# Designing a minibinder for a Roseomonas PIN family toxin

The target is a PIN family protein, the toxin component of a toxin-antitoxin system from Roseomonas genomospecies 6.

Target sequence: MMDQILIDACLTPRLVAVAKARGVDATHVSFMGRAREADWDLMPFILGNDYVFVTNNRKDFLKEYAKQEIHNGLIIVIPQGEREDQEKHFTAALDFIEPLDDLVNKLVEVLEDGSVRMRDWTKDDHDPDYVYEPPKPGR

Starting binder sequence: SRPMTRDETDDQFVEDMLALQRKFERKRAAVGGDRRALAALDREQDAEEREIEAMFNRDLAAA

Here is the predicted structure of the unmutated complex.
Amino acid sequence: MMDQILIDACLTPRLVAVAKARGVDATHVSFMGRAREADWDLMPFILGNDYVFVTNNRKDFLKEYAKQEIHNGLIIVIPQGEREDQEKHFTAALDFIEPLDDLVNKLVEVLEDGSVRMRDWTKDDHDPDYVYEPPKPGR
Amino acid sequence: SRPMTRDETDDQFVEDMLALQRKFERKRAAVGGDRRALAALDREQDAEEREIEAMFNRDLAAA
């Protein structure tokens, strides 16, 4: 995997250290100094630089990436958690994608049970029913 | 003194990268829209990022 990873502000910047210790090129939105700017437009920045993007914000980014004809890959870490949990789940995603050539037009999801899955996700190749609210607590 | 833990090494890396970003945010503000000056700052920041990464790799190897 040769593409650069960009990690969203909702995840710890320590994930960059996790990636770099494995020889994976990565950065974090906070290292760019733009995460706090009100006029910051993240999607054009992601797409213009061909980042593989990593986020915990499933609902917004499934919607945004379903608008794209082409993108360089979306990784969603579904489980919530502290730094150690985030590192564990991100590592699982890195293990999953390591043998792949690229993530062009792919959605990779780390699930609540720690397993990882991948599917196509673009304007012309997504499941509208897949974009749904999480299961409600108490069931 | 004791050697740094992996957590401490990762924290030092994050601190260094954030400090570097603040340093160059100030430098970019001082040059305005001069494209040549901004490109030079990009190269300088890249070089300093590589130094931070090299230190991180040395600290990892020592752990």

All structures and binding effects described here are computed predictions rather than measurements.

## Glutamate 53 to tryptophan

Problem: What is the predicted binding outcome of mutating the binder's glutamate 53 to tryptophan?

Solution: Predicted binding is severely impaired. Glu53, on the binder's second helix, packs against the target's Lys20 and forms a salt bridge with it. Tryptophan is bulky and uncharged, and the design gets no reliable docked structure.

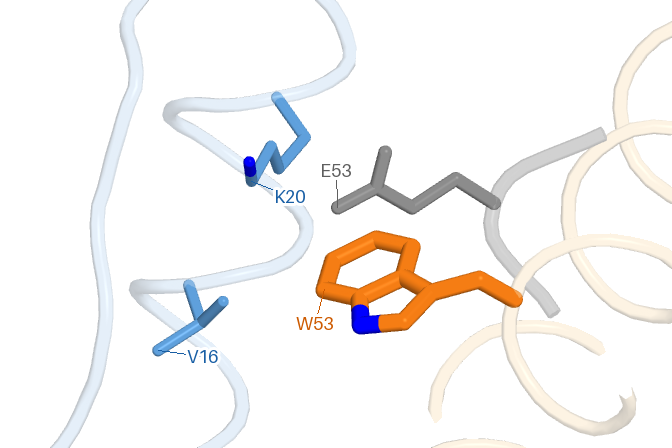
Glutamate 53 to tryptophan near target Val16 and Lys20, with the old side chain gray, the new one orange and target residues blue. Throughout, dashed lines are the polar contacts of just the one model drawn; the text counts only contacts that most of the models share.

## Glutamate 53 to tyrosine

Problem: Does glutamate 53 to tyrosine compromise predicted binding relative to the parent sequence?

Solution: Yes, greatly. Tyr53 still lies against the target's Lys20, but the salt bridge is gone and binder Phe13 loses its own contact with that lysine. Both aromatic replacements suggest that packing cannot stand in for the negative charge.

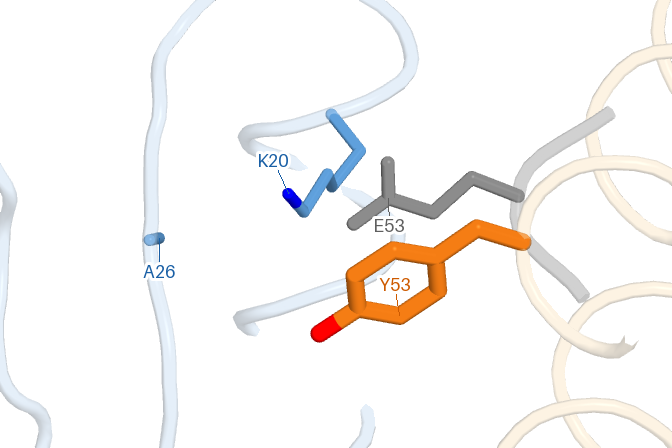
Glutamate 53 to tyrosine, with target Lys20 and Ala26.

## Asparagine 57 to leucine

Problem: How does asparagine 57 to leucine alter the modelled interaction?

Solution: The predicted interaction is enhanced. Asn57, on the second helix, has no consistent target contact. Leu57 grazes the target's Lys20, and binder Asp10 gains packing against target Arg14. These changes are small, so leucine's greater preference for helices may also contribute. This design becomes the parent sequence.

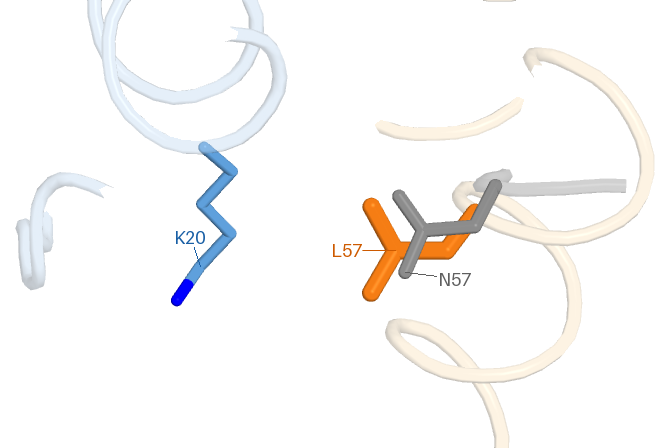
Asparagine 57 to leucine, with target Lys20.

## Glutamate 49 to serine

Problem: Is glutamate 49 to serine expected to disrupt association with the target?

Solution: No, predicted association is essentially unaffected. Glu49, on the second helix, only skims the target's Phe31, and serine makes no lasting contact. Binder Asp10 and Phe13 lose their packing on target Arg14 and Lys20, respectively, at no apparent cost. The parent sequence stays.

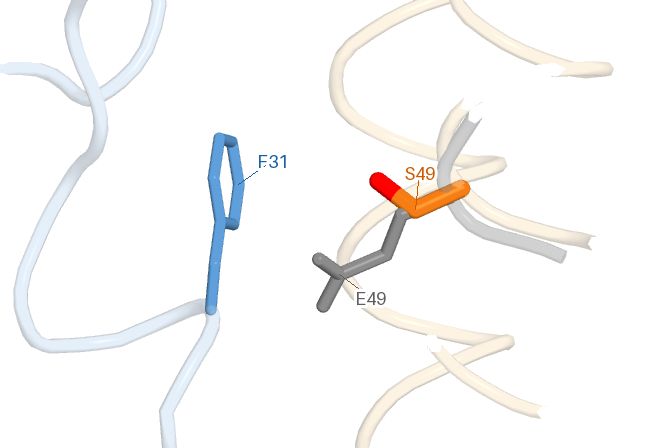
Glutamate 49 to serine, with target Phe31.

## Phenylalanine 56 to serine

Problem: Predict the consequence of phenylalanine 56 to serine for target engagement.

Solution: Probably much weaker engagement. Phe56 reaches from the second helix to cover the target's Ala17 and Lys20. With serine, the model cannot place the binder convincingly, likely because a small polar group leaves that surface uncovered.

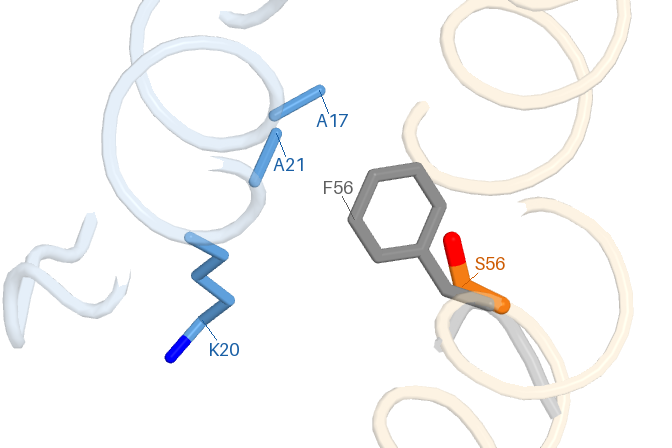
Phenylalanine 56 to serine, overlaid on the parent's pose, with target Ala17, Lys20 and Ala21.

## Glutamate 25 to tyrosine

Problem: Would mutating glutamate 25 to tyrosine loosen the binder's predicted grip?

Solution: No, it stays about the same. Glu25, on the first helix, brushes the target's Arg36, while tyrosine brushes both Arg36 and Gly33. Binder Gln21 trades packing on target Gly33 for a hydrogen bond to the Met32 backbone, and binder Asp10 loses packing on target Arg14. The mutation is not kept.

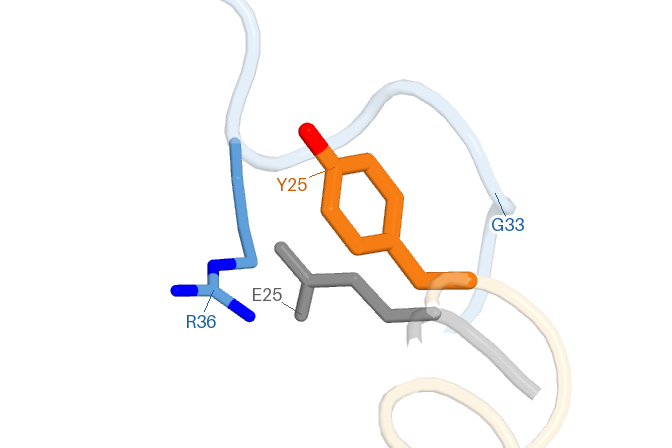
Glutamate 25 to tyrosine, with target Gly33 and Arg36.

## Valine 14 to glutamate

Problem: Characterise the predicted binding outcome of valine 14 to glutamate.

Solution: Predicted binding is badly impaired. Val14, on the binder's first helix, nestles against the target's Pro13 and Arg14. Glutamate might seem a natural partner for arginine, yet no dependable complex emerges. Burying a charge in a spot suited to hydrocarbon is a plausible cause.

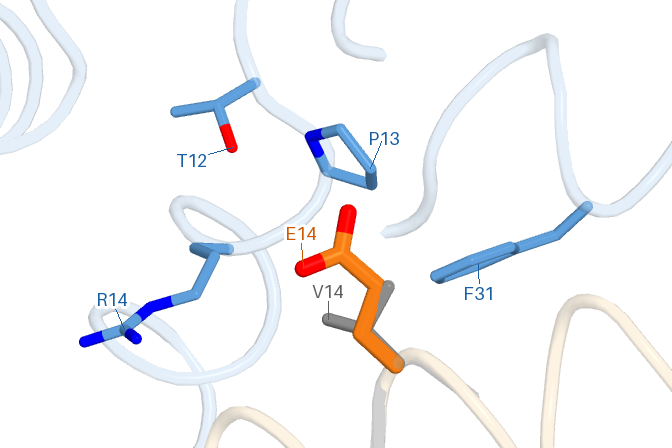
Valine 14 to glutamate, overlaid on the parent's pose, with target Thr12, Pro13, Arg14 and Phe31.

## Aspartate 10 to isoleucine

Problem: Does aspartate 10 to isoleucine compromise predicted binding?

Solution: No, it's a predicted improvement. Asp10, on the first helix, packs against the target's Arg14 and Ala17 and forms a salt bridge with Arg14, but it also sits near the like-charged target Glu87. Isoleucine keeps both packing contacts, although binder Phe56 loses its contact with target Lys20. Nonpolar packing and relief from repulsion probably outweigh the lost salt bridge. The parent sequence now carries Ile10 and Leu57.

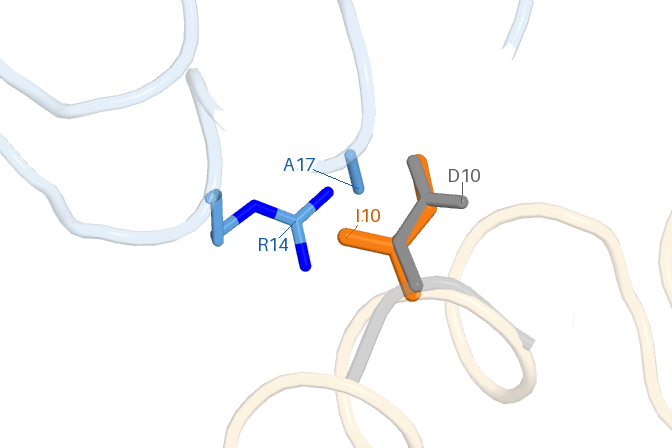
Aspartate 10 to isoleucine, with target Arg14 and Ala17.

## Valine 14 to alanine

Problem: How does valine 14 to alanine change the computed interaction?

Solution: The predicted interaction is diminished. Valine's packing on the target's Pro13 and Arg14 gives way to glancing contacts with those residues and Phe31. Alanine avoids glutamate's charge but seems too small to fill the space.

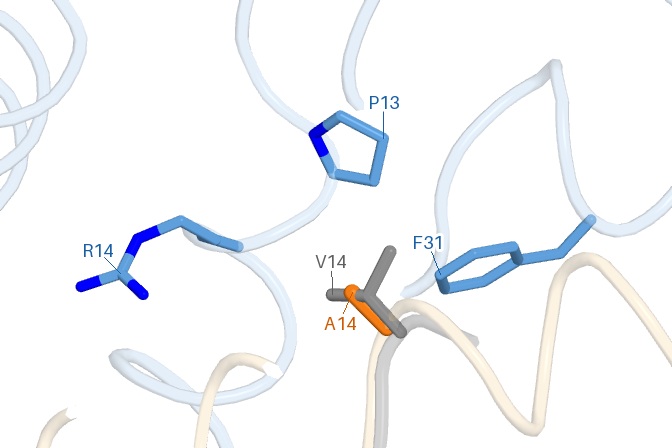
Valine 14 to alanine, with target Pro13, Arg14 and Phe31.

## Isoleucine 10 to tryptophan

Problem: Does isoleucine 10 to tryptophan disrupt association in the model?

Solution: Yes, predicted association is heavily disrupted. Ile10 fits against the target's Arg14 and Ala17, whereas the tryptophan design has no trustworthy bound arrangement. Both side chains are hydrophobic, so the large, rigid indole probably exceeds the room available.

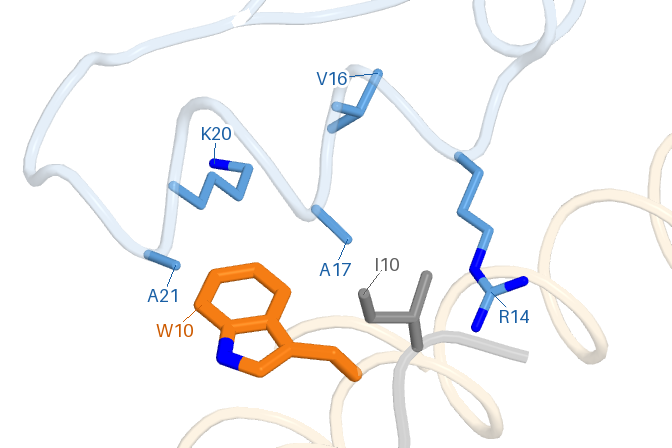
Isoleucine 10 to tryptophan, with target Arg14, Val16, Ala17, Lys20 and Ala21.

## Aspartate 11 to valine

Problem: What should aspartate 11 to valine do to target engagement?

Solution: Engagement is predicted to weaken. Asp11, on the first helix, forms salt bridges with the target's Arg14 and Arg83. Valine makes neither and only grazes Arg14. Unlike neighbouring position 10, this site appears to need its charge.

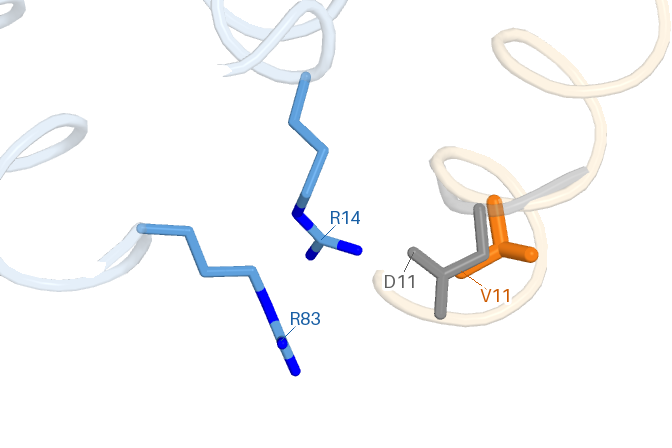
Aspartate 11 to valine, with target Arg14 and Arg83.

## Glutamine 45 to arginine

Problem: If glutamine 45 were mutated to arginine, would the binder lose its grip?

Solution: No, its predicted grip is about the same. Gln45, on the second helix, makes only faint contact with the target's Phe31, and arginine finds no regular partner. This peripheral position seems to tolerate the added charge. The parent sequence keeps Gln45.

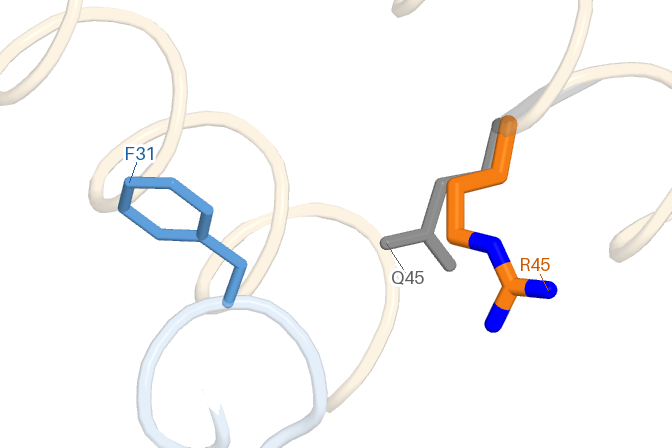
Glutamine 45 to arginine, with target Phe31.

## Aspartate 11 to alanine

Problem: What binding outcome is predicted for aspartate 11 to alanine?

Solution: Predicted binding is impaired. The salt bridges to the target's Arg14 and Arg83 disappear, leaving a light touch on Arg14. Alanine is small and favors helices, which points to the missing carboxylate, rather than valine's shape, as the shared cause.

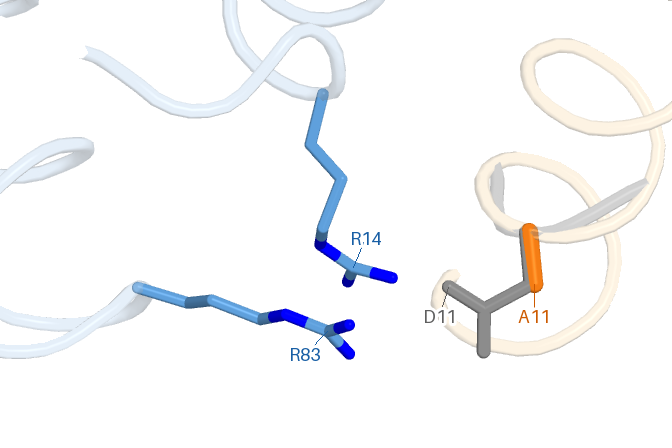
Aspartate 11 to alanine, with target Arg14 and Arg83.

## Methionine 17 to phenylalanine

Problem: Does methionine 17 to phenylalanine compromise predicted binding relative to the parent sequence?

Solution: Yes, by a wide margin. Met17, on the binder's first helix, rests against the target's Phe31. Phenylalanine keeps that contact, but binder Phe13 loses its packing on Phe31, and binder Gln21 comes away from target Met32. A rigid ring may displace neighbours that flexible methionine accommodates.

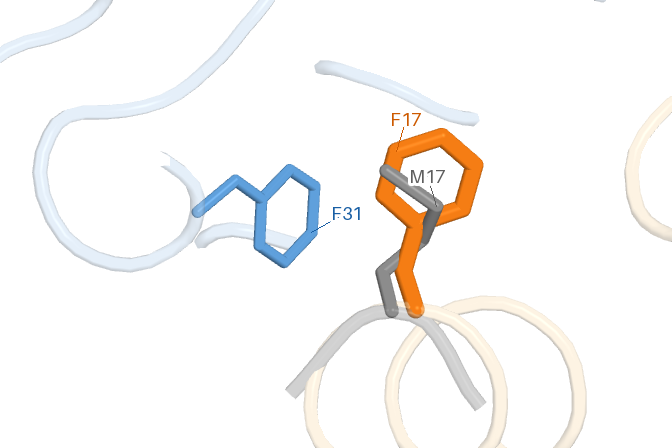
Methionine 17 to phenylalanine, with target Phe31.

## Phenylalanine 56 to tyrosine

Problem: State how phenylalanine 56 to tyrosine alters the predicted interaction.

Solution: It leaves the predicted interaction largely unaltered. Tyrosine preserves the packing on the target's Ala17 and adds a hydrogen bond to that residue's backbone, without evident benefit. Given the serine result, the ring seems to be what counts. The parent sequence retains Phe56.

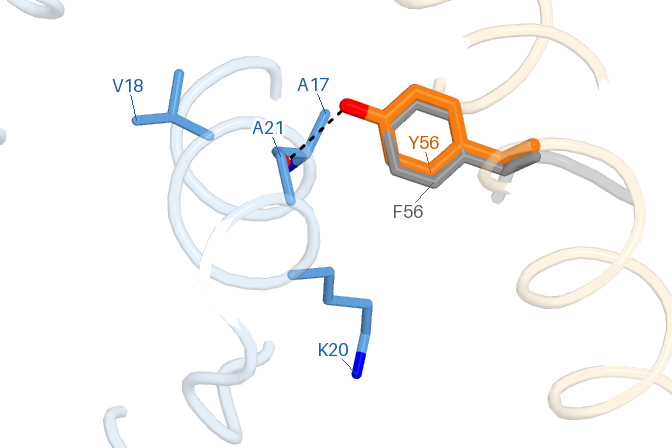
Phenylalanine 56 to tyrosine, with target Ala17, Val18, Lys20 and Ala21.

## Methionine 17 to tyrosine

Problem: Is methionine 17 to tyrosine expected to disrupt association?

Solution: Yes, predicted association falls sharply. Tyr17 still meets the target's Phe31, but binder Leu18 loses target Ser30, and binder Gln21 loses target Met32 and Gly33. As with phenylalanine, a ring here seems to unsettle the surrounding packing.

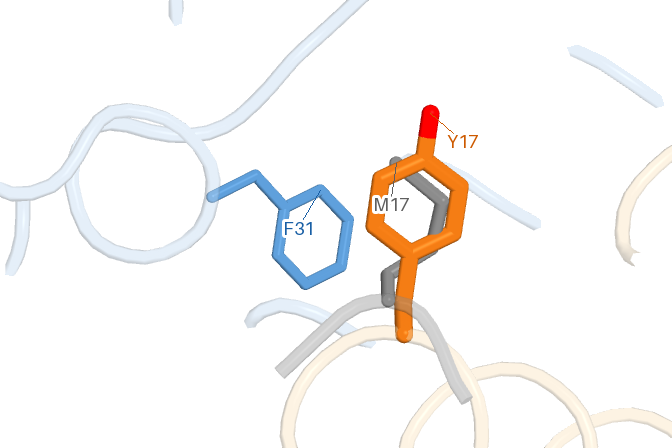
Methionine 17 to tyrosine, with target Phe31.

## Aspartate 11 to tyrosine

Problem: Predict the effect of aspartate 11 to tyrosine on target engagement.

Solution: Probably weaker engagement. Aromatic rings can stack against arginine, but Tyr11 merely skims the target's Arg14 and replaces neither the Arg14 nor the Arg83 salt bridge. Small, branched and aromatic replacements all fall short, supporting the need for an acid.

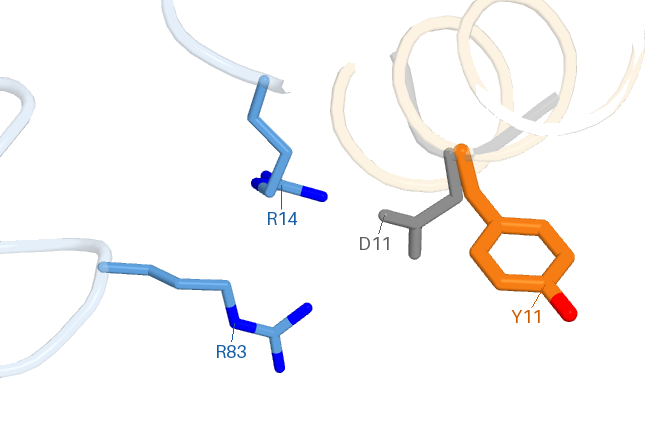
Aspartate 11 to tyrosine, with target Arg14 and Arg83.

## Glutamine 21 to threonine

Problem: Would glutamine 21 to threonine loosen the binder's modelled grip?

Solution: No, the predicted grip hardly changes. Gln21, on the first helix, lies across the target's Phe31, Met32 and Gly33. The shorter threonine keeps only Phe31 and hydrogen bonds to its backbone. Binder Glu25 picks up target Gly33, while binder Phe13 loses Phe31. Gains and losses appear to cancel, and the parent sequence stays.

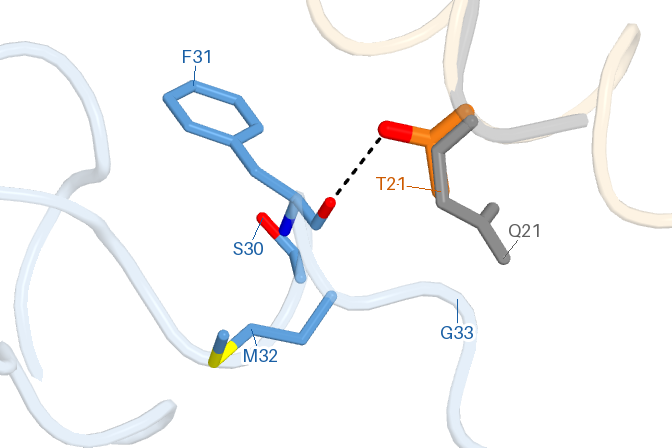
Glutamine 21 to threonine, with target Ser30, Phe31, Met32 and Gly33.

## Glutamine 21 to alanine

Problem: Characterise the predicted binding outcome of glutamine 21 to alanine.

Solution: Predicted binding is roughly unchanged. Alanine keeps the packing on the target's Phe31 but gives up Met32 and Gly33. In possible compensation, binder Glu25 forms a salt bridge with target Arg36, and binder Gln45 hydrogen bonds to the Phe31 backbone. The mutation is not carried forward.

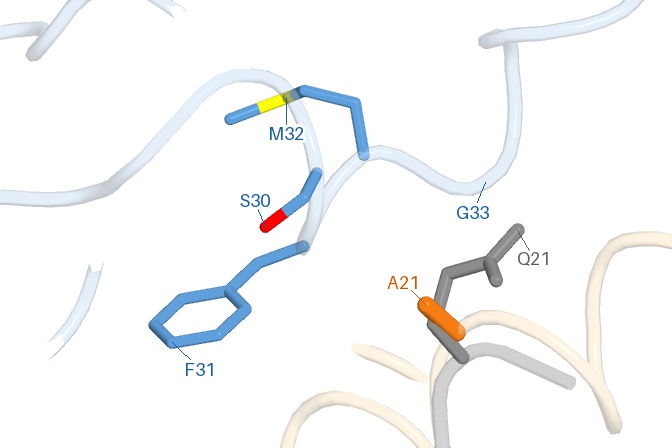
Glutamine 21 to alanine, with target Ser30, Phe31, Met32 and Gly33.

## What this target wants from a binder

The best design combines asparagine 57 to leucine with aspartate 10 to isoleucine. Its interface is modelled with confidence, and its predicted binding is far better than that of the starting design.

Final binder sequence: SRPMTRDETIDQFVEDMLALQRKFERKRAAVGGDRRALAALDREQDAEEREIEAMFLRDLAAA

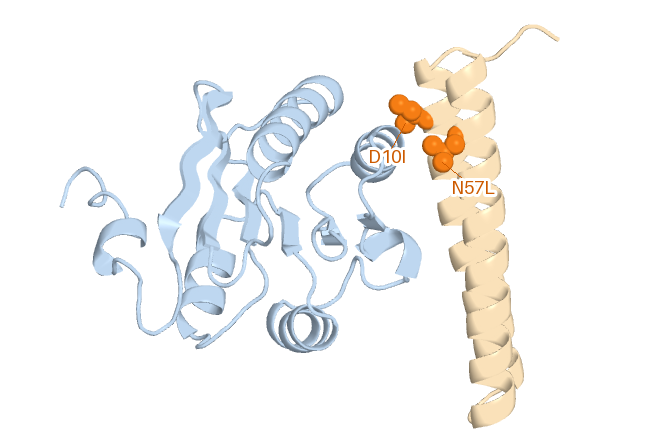
The final complex, with the target pale blue, the binder pale orange and the side chains that differ from the start as orange spheres.

The predictions favor acids at binder positions 11 and 53, with Asp11 pairing with target Arg14 and Arg83, and Glu53 with target Lys20. Binder Asp7 also bridges both arginines, though it is not tested here.

Nonpolar side chains of the appropriate size carry much of the rest. The models prefer isoleucine at 10 against target Arg14 and Ala17, valine at 14 against target Pro13 and Arg14, and flexible methionine at 17 against target Phe31. They also favor phenylalanine or tyrosine at 56, over target Ala17, and leucine at 57. Binder Phe13, Leu18 and Leu60 add packing but are also untested, while positions 21, 25, 45 and 49 tolerate the replacements tried.

The predictions argue against removing the charge at 11 or 53, shrinking or charging Val14, and swapping the ring at 56 for a small polar group. They also warn against tryptophan at 10 and aromatic rings at 17, where extra bulk appears to cost more than it adds.